# Designing a nanobody against an antitoxin toxin-binding domain

## The target and its site

The target is an antitoxin Xre/MbcA/ParS-like toxin-binding domain-containing protein from the unclassified Parcubacteria group, possibly just one domain of it.

Target sequence: MCEIEGGPPRSPEQVEFLTRITNCLSGTYNSKGILEWFFRAREELKGKSPADILFANSDWKPENPEPQLILQLAQSLCGPGDST

Starting nanobody: EVQLLESGGGLVQAGDSLRLSCAASGRVVILFPMGWFRQAPGKEREFVAAINPAGDSTYYADSVKGRFTISRDNAKNTVYLQMNSLKPEDTAIYYCAANTRPYSGLSARPEQYDYWGQGTQVTVSS

Folding the sequences together gives this model.
Amino acid sequence: MCEIEGGPPRSPEQVEFLTRITNCLSGTYNSKGILEWFFRAREELKGKSPADILFANSDWKPENPEPQLILQLAQSLCGPGDST
Amino acid sequence: EVQLLESGGGLVQAGDSLRLSCAASGRVVILFPMGWFRQAPGKEREFVAAINPAGDSTYYADSVKGRFTISRDNAKNTVYLQMNSLKPEDTAIYYCAANTRPYSGLSARPEQYDYWGQGTQVTVSS
Repeated sequence: MCEIEGGPPRSPEQVEFLTRITNCLSGTYNSKGILEWFFRAREELKGKSPADILFANSDWKPENPEPQLILQLAQSLCGPGDST
Repeated sequence: EVQLLESGGGLVQAGDSLRLSCAASGRVVILFPMGWFRQAPGKEREFVAAINPAGDSTYYADSVKGRFTISRDNAKNTVYLQMNSLKPEDTAIYYCAANTRPYSGLSARPEQYDYWGQGTQVTVSS
């Protein structure tokens, strides 16, 4: 049975990358806020949202420029006590 | 690392209720659709229910519709399955699963889910 709903399953590296972003956001946002953060259009991403890059498919790598920029945006919002 | 751990299973009588919980490790899980599946001995894994990340859209197998309710509490990083009016044919190991593929809707297909718990046994005696 084909399982290509939006592409192959995410790699463990991709899931770990999403984990880093989500952990950082958890210091600032509740669950609803974290979900909304991913869908907010960003000028830094030329009008795309983090979801457009990270959720729309699974062909990105953490080290690519856009995922790295998304991580940097999340890291600017880490609250007190979050790991750096 | 995403890890899922089911609890709440046990031995009950027909007509009883049980509530299963699926505790997830890591807040990342709130981004994913979640599902419950079950497997009786000698049978293939069967879809039970699925829920979207926000918790406001659900999908059920016909065999449990009206009796089971899937829900999630993203603040507690937990997914629930409320099982009412249990029948002997509900006897199975129940598994929680996460679908990390790009979101395209709720899926009843187990091959769409890439993280699975260890399972919790539910036994319903007649």

Residues are numbered sequentially along each chain, without an antibody numbering scheme. The site has two parts: a largely hydrophobic helical surface, including Val15, Leu18, Ile34, Leu35, Phe38, Phe39 and Phe55, and a loop from Glu3 to Arg10 that offers charged groups and backbone hydrogen bonds. Initially, the nanobody's CDR1 lies against the helices, while its CDR3 reaches both parts.

All structures and binding effects here are plausible predictions, and none has been measured. Each candidate is made from the best design so far and compared with it. Mutations are always in the nanobody.

## Candidate 1: L31D

With L31D in CDR1, computed binding goes down sharply. Leu31 rests against the target's Phe38 and Phe55, whereas the aspartate variant has no reliable pose. Burying a carboxylate beside aromatic rings means stripping away its water with little in return, which probably explains the loss.

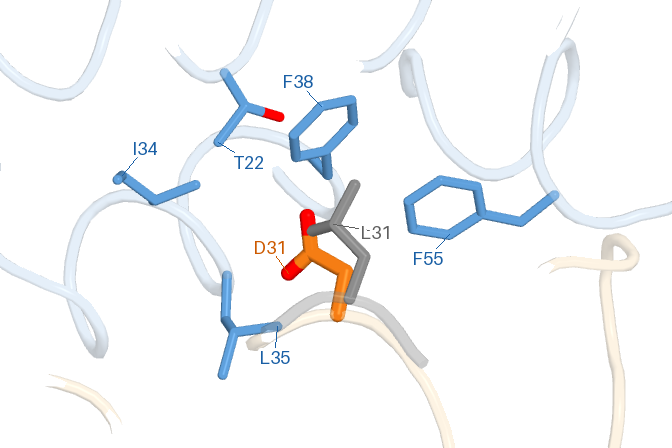
L31D is overlaid on the earlier pose near target Phe38 and Phe55, with the old side chain gray, the new one orange and target residues blue. Throughout, dashed lines are the polar contacts of just the one model drawn; some don't hold up in repeat predictions, and the text doesn't count them.

## Candidate 2: G105R, Q112K and D114G

These three CDR3 mutations send computed binding up by a large margin. Gly105 has no lasting contact, but Arg105 lies against target Glu3 and forms a salt bridge with Glu5. Lys112 gives up the glutamine's hydrogen bond to the Glu3 backbone and only grazes target Pro9, while Gly114 loses the aspartate's contact with that proline. The pose also shifts.

Each mutation makes the nanobody more positive, which plausibly suits the acidic loop, although their contributions cannot be separated. All three are carried forward.

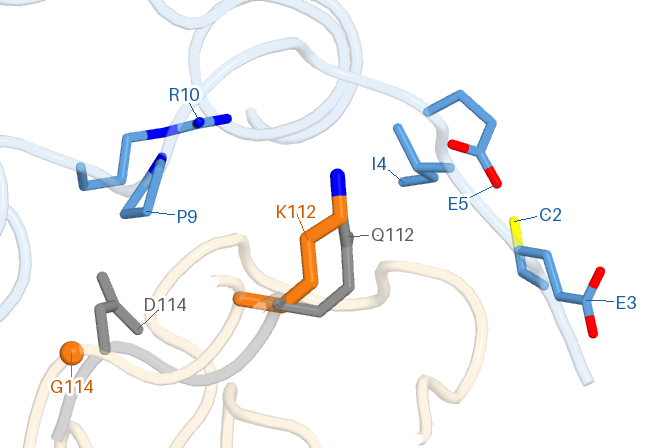
Q112K and D114G are shown with target Glu3, Glu5, Pro9 and Arg10.

## Candidate 3: N52W

Computed binding goes down steeply with N52W in CDR2. Neither residue makes steady contact with the target, but a backbone hydrogen bond between nanobody Tyr103 and target Ile4 disappears. The bulky tryptophan may act indirectly by disturbing CDR3.

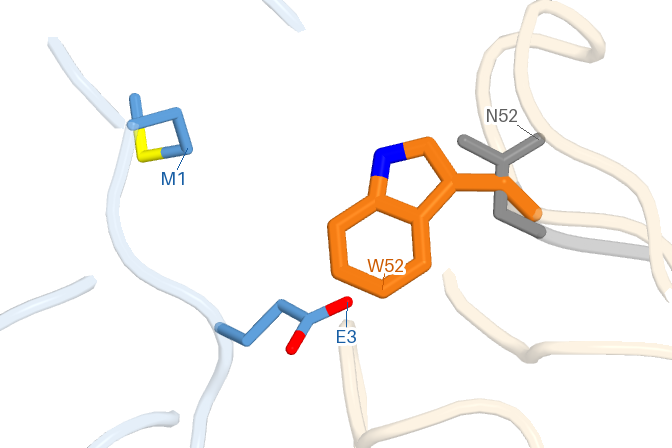
N52W is shown with target Met1 and Glu3.

## Candidate 4: E111I

E111I in CDR3 leaves computed binding about level. Glu111 only brushes target Pro9, and isoleucine finds no lasting partner. Nanobody Thr100 loses its contact with target Val15 at no evident net cost. The glutamate seems to contribute little, but with no gain, the mutation is not kept.

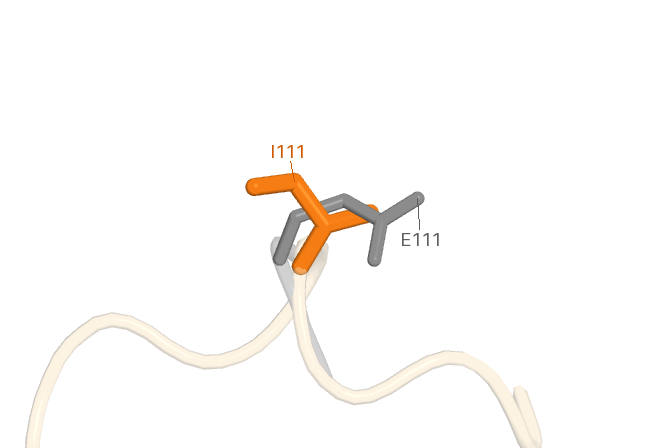
Around E111I, no target residue is close enough to be drawn.

## Candidate 5: L31I

Computed binding is essentially unchanged by L31I. In the current pose, Leu31 contacts target Leu18, Thr22, Phe38 and Phe55, and isoleucine retains all but Thr22. Set beside the aspartate result, this suggests that hydrophobic bulk matters more here than exact branching. Leucine stays.

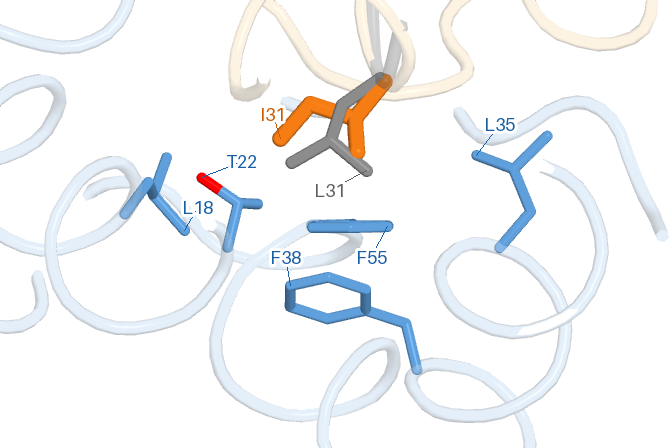
L31I is shown with target Leu18, Thr22, Phe38 and Phe55.

## Candidate 6: T100Y

With T100Y in CDR3, computed binding goes down. Thr100 hydrogen-bonds to the backbone of target Arg10 and touches Val15. Tyrosine trades both for contact with Pro9, and the backbone bond from nanobody Tyr103 to target Ile4 is lost too. Its hydroxyl probably sits too far out to replace threonine's.

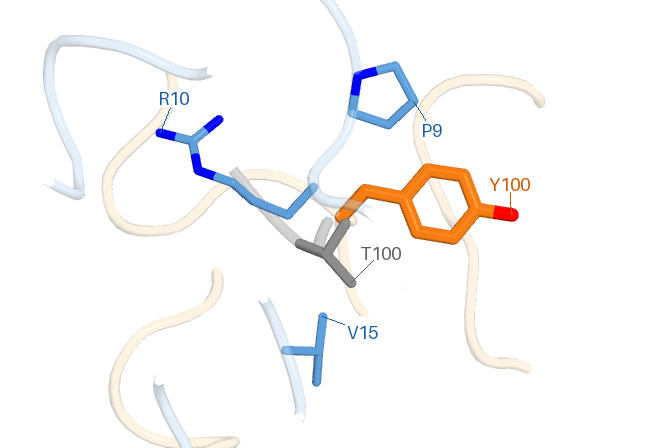
T100Y is shown with target Pro9, Arg10 and Val15.

## Candidate 7: R101A

R101A in CDR3 makes computed binding go up. Arg101 runs along target Gly7, Pro8 and Pro9 and hydrogen-bonds to the Gly7 backbone, whereas alanine touches only Gly6. The contacts alone do not explain the gain. Perhaps a long, flexible side chain costs more to order and desolvate than it returns. Ala101 joins the best design so far.

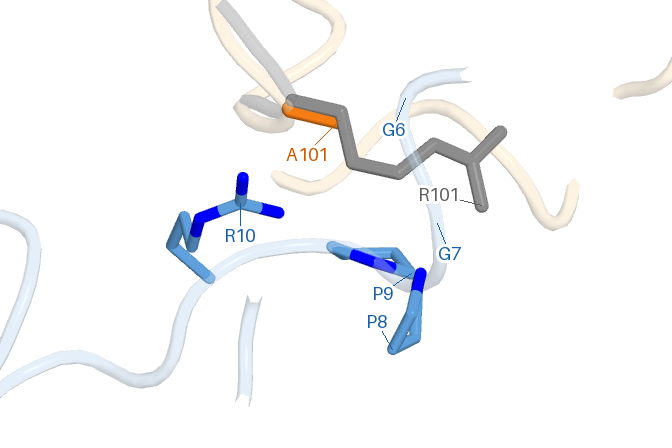
R101A is shown beside the target loop from Gly6 to Arg10.

## Candidate 8: V28S

V28S in CDR1 brings computed binding far down. Val28 nestles against target Leu18 and Thr19, while serine only skims Thr19, Thr22 and Asn23. Nanobody Arg27 swaps its hydrogen bond with target Ser31 for a salt bridge with Glu16, which apparently cannot compensate. The smaller, polar serine probably leaves the hydrophobic patch poorly covered.

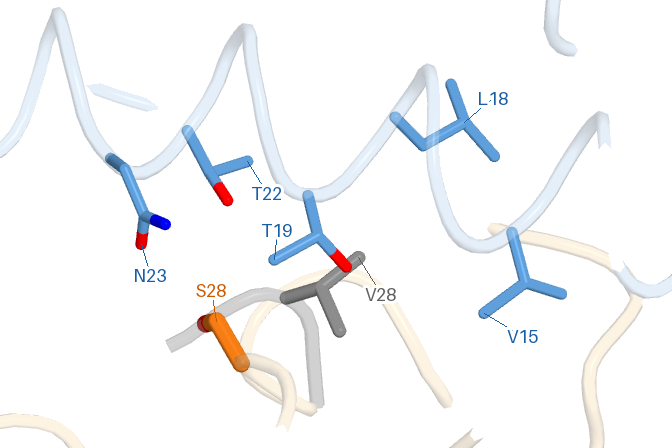
V28S is shown with target Leu18, Thr19, Thr22 and Asn23.

## Candidate 9: S104N

Computed binding goes down with S104N in CDR3. Ser104 lightly touches target Glu3, Ile4 and Gly6, but asparagine holds no steady contact. Nearby, nanobody Thr100 loses target Val15 and changes how it bonds to Arg10. The larger amide may fit less easily beside the target loop.

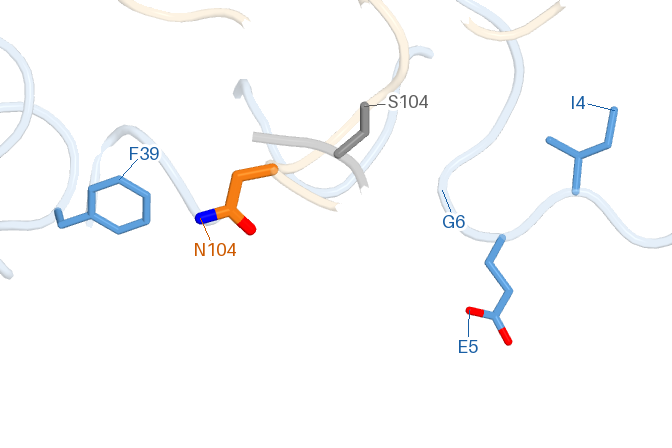
S104N is shown with target Ile4, Glu5, Gly6 and Phe39.

## Candidate 10: F32Y

F32Y adds just a hydroxyl to CDR1, and computed binding goes down a long way. Phe32 grazes target Val15, and tyrosine grazes both Val15 and Leu18. Nanobody Thr100 moves off Val15 toward the target loop, and Leu31 loses target Thr22. A polar group may be costly in these nonpolar surroundings, though such light contacts do not account for the size of the drop.

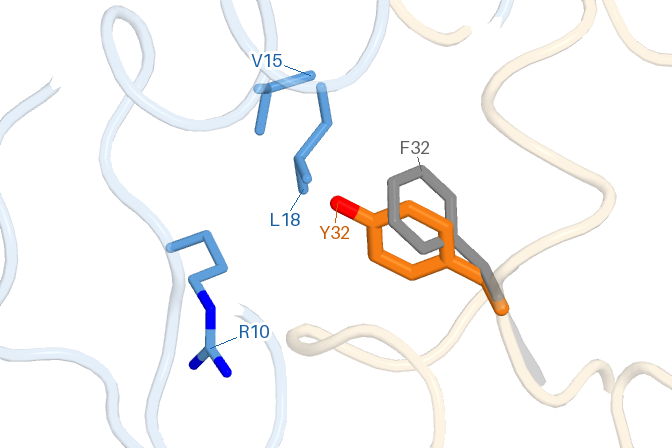
F32Y is shown with target Arg10, Val15 and Leu18.

## Candidate 11: P102F

With P102F in CDR3, computed binding goes up. Pro102 lies against target Arg10 and Phe55, whereas phenylalanine only brushes Gly6 and Arg10, so direct contact is an unlikely explanation. Elsewhere, the backbone of nanobody Thr100 takes over from its side chain in bonding to target Arg10, and nanobody Phe32 settles onto target Val15. Removing proline's rigid ring may let CDR3 adopt a better shape. Phe102 is carried forward.

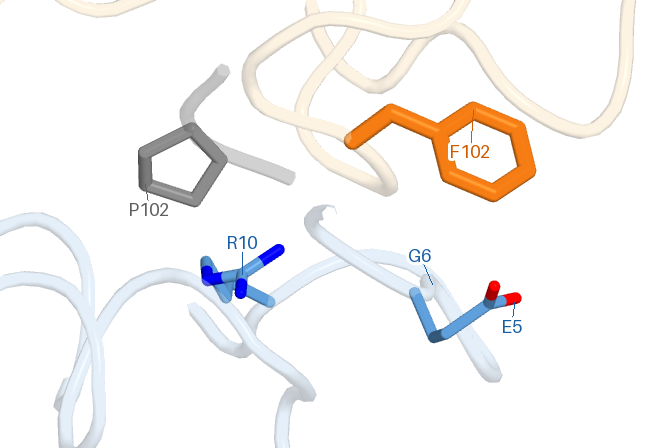
P102F is shown with target Glu5, Gly6 and Arg10, with the old binder laid onto the new pose.

## Candidate 12: V28Y

Computed binding goes down heavily with V28Y. Valine's fit against target Leu18 and Thr19 gives way to a complex with no dependable pose. Taken with the serine result, this suggests that the position needs a compact, nonpolar side chain and has no room for tyrosine.

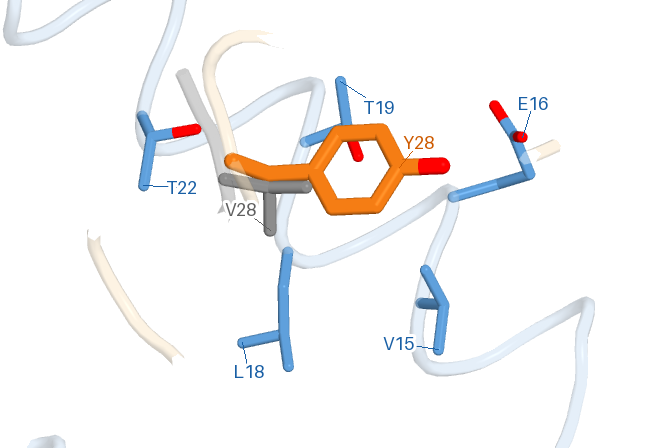
V28Y is shown with target Val15, Leu18, Thr19 and Thr22.

## Candidate 13: L31A, A54M and F102E

Together, L31A, A54M and F102E drive computed binding far down, and no convincing pose emerges. Alanine shortens the side chain that covers target Leu18, Phe38 and Phe55. Methionine adds bulk where CDR2 just reaches target Leu35, and glutamate brings negative charge near the acidic loop. Any of these could contribute.

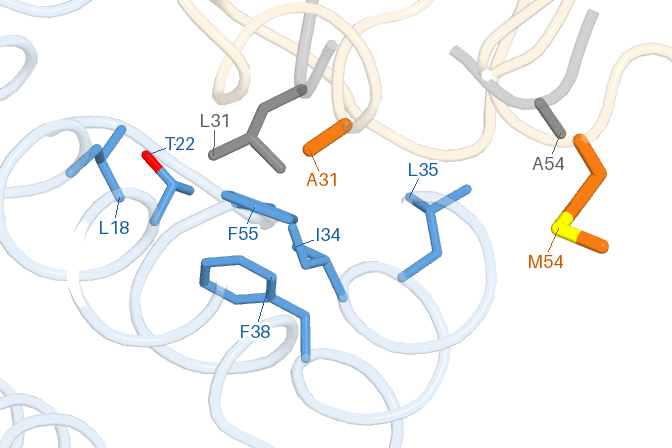
L31A and A54M are shown with target Leu18, Leu35, Phe38 and Phe55.

## Candidate 14: A101R, F102P and R105G

Restoring three starting residues with A101R, F102P and R105G makes computed binding go down greatly. Ala101, which by now touches target Pro9 and bonds to Arg10 through its backbone, becomes an arginine stretched along Gly7 to Pro9. Pro102 regains target Arg10 and Phe55, while Gly105 loses the salt bridge with Glu5. The drop is consistent with that bridge mattering, but two earlier gains are undone at the same time.

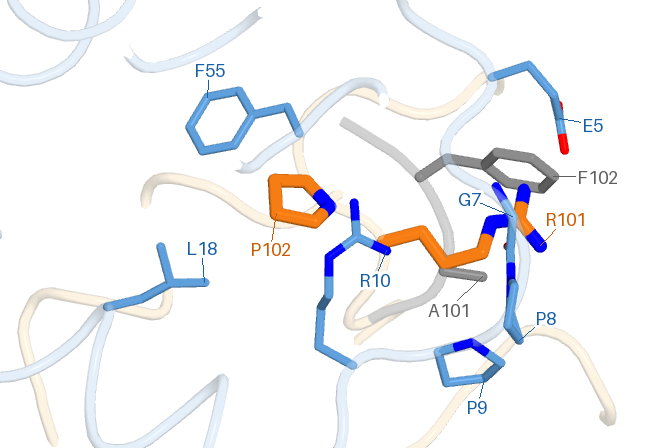
A101R and F102P are shown with target Glu5, Gly7 to Arg10, and Phe55.

## Candidate 15: A101R, F102Y and R105G

Computed binding goes down markedly with A101R, F102Y and R105G. Arg101 bonds to the target's Gly7 backbone. Tyr102 engages far more than phenylalanine does, touching target Pro8, Arg10 and Phe55, among others, and hydrogen-bonding to Gln14 and Trp60. However, the salt bridge with Glu5 is gone, and nanobody Tyr103 leaves target Leu35 and Phe39. Extensive new contacts need not outweigh what is lost, and no single mutation can be blamed here.

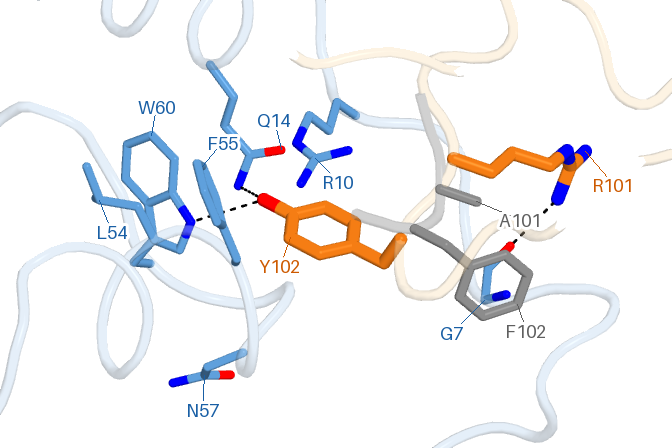
F102Y and A101R are shown with target Gly7, Arg10, Gln14, Phe55 and Trp60.

## Candidate 16: K112M

K112M takes computed binding down. Lys112 only grazes target Gly7 and Pro9, and methionine grazes Pro9 alone. Contact with that proline also passes from nanobody Ala101 to Thr100. Since the two side chains are similar in size, the loss may reflect weaker long-range attraction to the acidic loop.

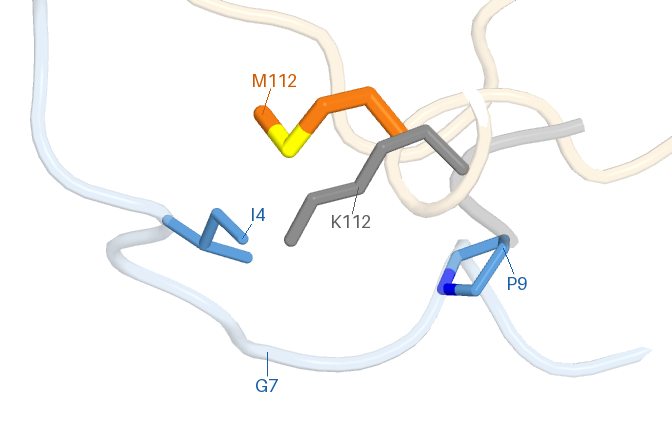
K112M is shown with target Ile4, Gly7 and Pro9.

## Candidate 17: E111W

With E111W, computed binding goes down. Tryptophan, like glutamate, makes only glancing contact with target Pro9, while nanobody Ala101 loses its own contact there. Isoleucine is tolerated in an earlier candidate, so the ring's bulk is a likelier cause than the missing charge.

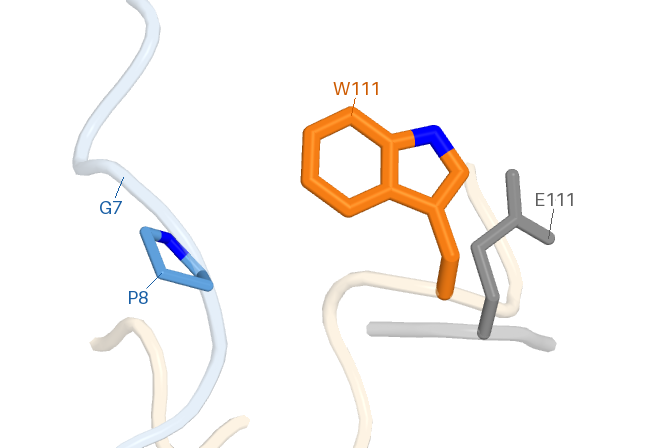
E111W is shown with target Gly7 and Pro8.

## Candidate 18: V28Q, F102E and Y103R

The combination of V28Q, F102E and Y103R sends computed binding down sharply and yields no trustworthy pose. Glutamine replaces the valine on target Leu18 and Thr19, and glutamate replaces the ring near Gly6 and Arg10. Arginine replaces the tyrosine covering Leu35, Phe39 and Phe55. Polar or charged groups probably suit those hydrophobic surfaces poorly, but the individual effects are unresolved.

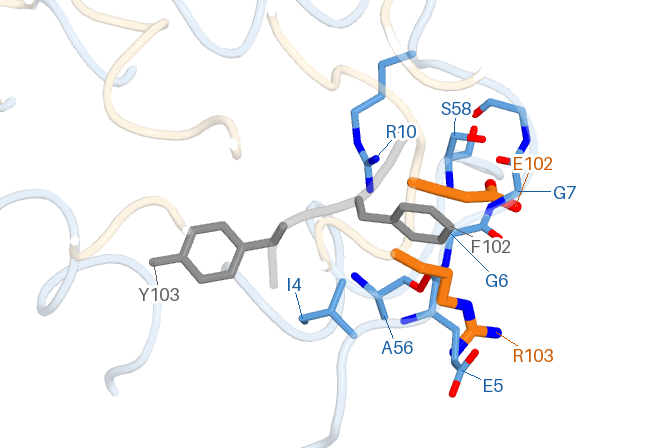
F102E and Y103R are overlaid on the earlier pose, with target Ile4 to Pro8, Arg10, Ala56 and Ser58.

## The final design

The best design overall is candidate 11, carrying R101A, P102F, G105R, Q112K and D114G. Its computed binding is far above that of the start, and its interface is predicted with confidence.

Final sequence: EVQLLESGGGLVQAGDSLRLSCAASGRVVILFPMGWFRQAPGKEREFVAAINPAGDSTYYADSVKGRFTISRDNAKNTVYLQMNSLKPEDTAIYYCAANTAFYSRLSARPEKYGYWGQGTQVTVSS

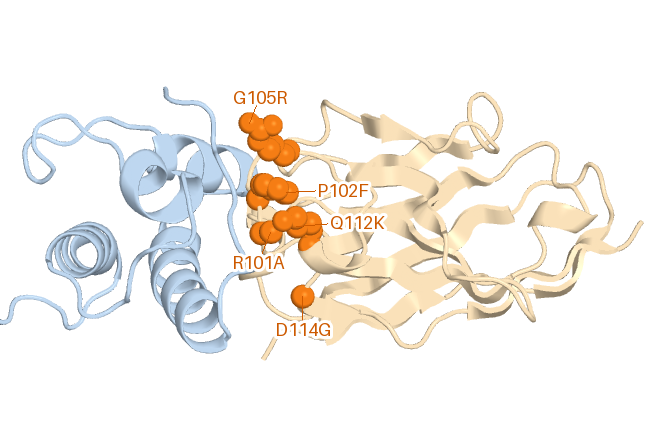
The final complex has the target in pale blue and the nanobody in pale orange, with side chains that differ from the start as orange spheres.

## What this target wants from a binder

On the helices, the predictions favor well-fitted hydrophobic side chains in CDR1. Position 28 suits a compact valine against target Leu18 and Thr19. Position 31 accepts leucine or isoleucine against Leu18, Phe38 and Phe55, and position 32 prefers phenylalanine beside Val15. From CDR3, Tyr103 covers target Leu35, Phe39 and Phe55, though it is never mutated alone.

Along the target loop, the predictions favor small residues at nanobody positions 100, 101 and 104, which hydrogen-bond to target Arg10 and Glu3, and phenylalanine over proline at 102. They also favor positive charge, with Lys112 nearby and Arg105 paired with target Glu5, although that arginine's contribution is never isolated.

The changes predicted to weaken binding, and so best avoided, are polar or charged groups on the hydrophobic patch, loss of the lysine at 112, and large aromatic side chains at nanobody positions 28, 52, 100 and 111.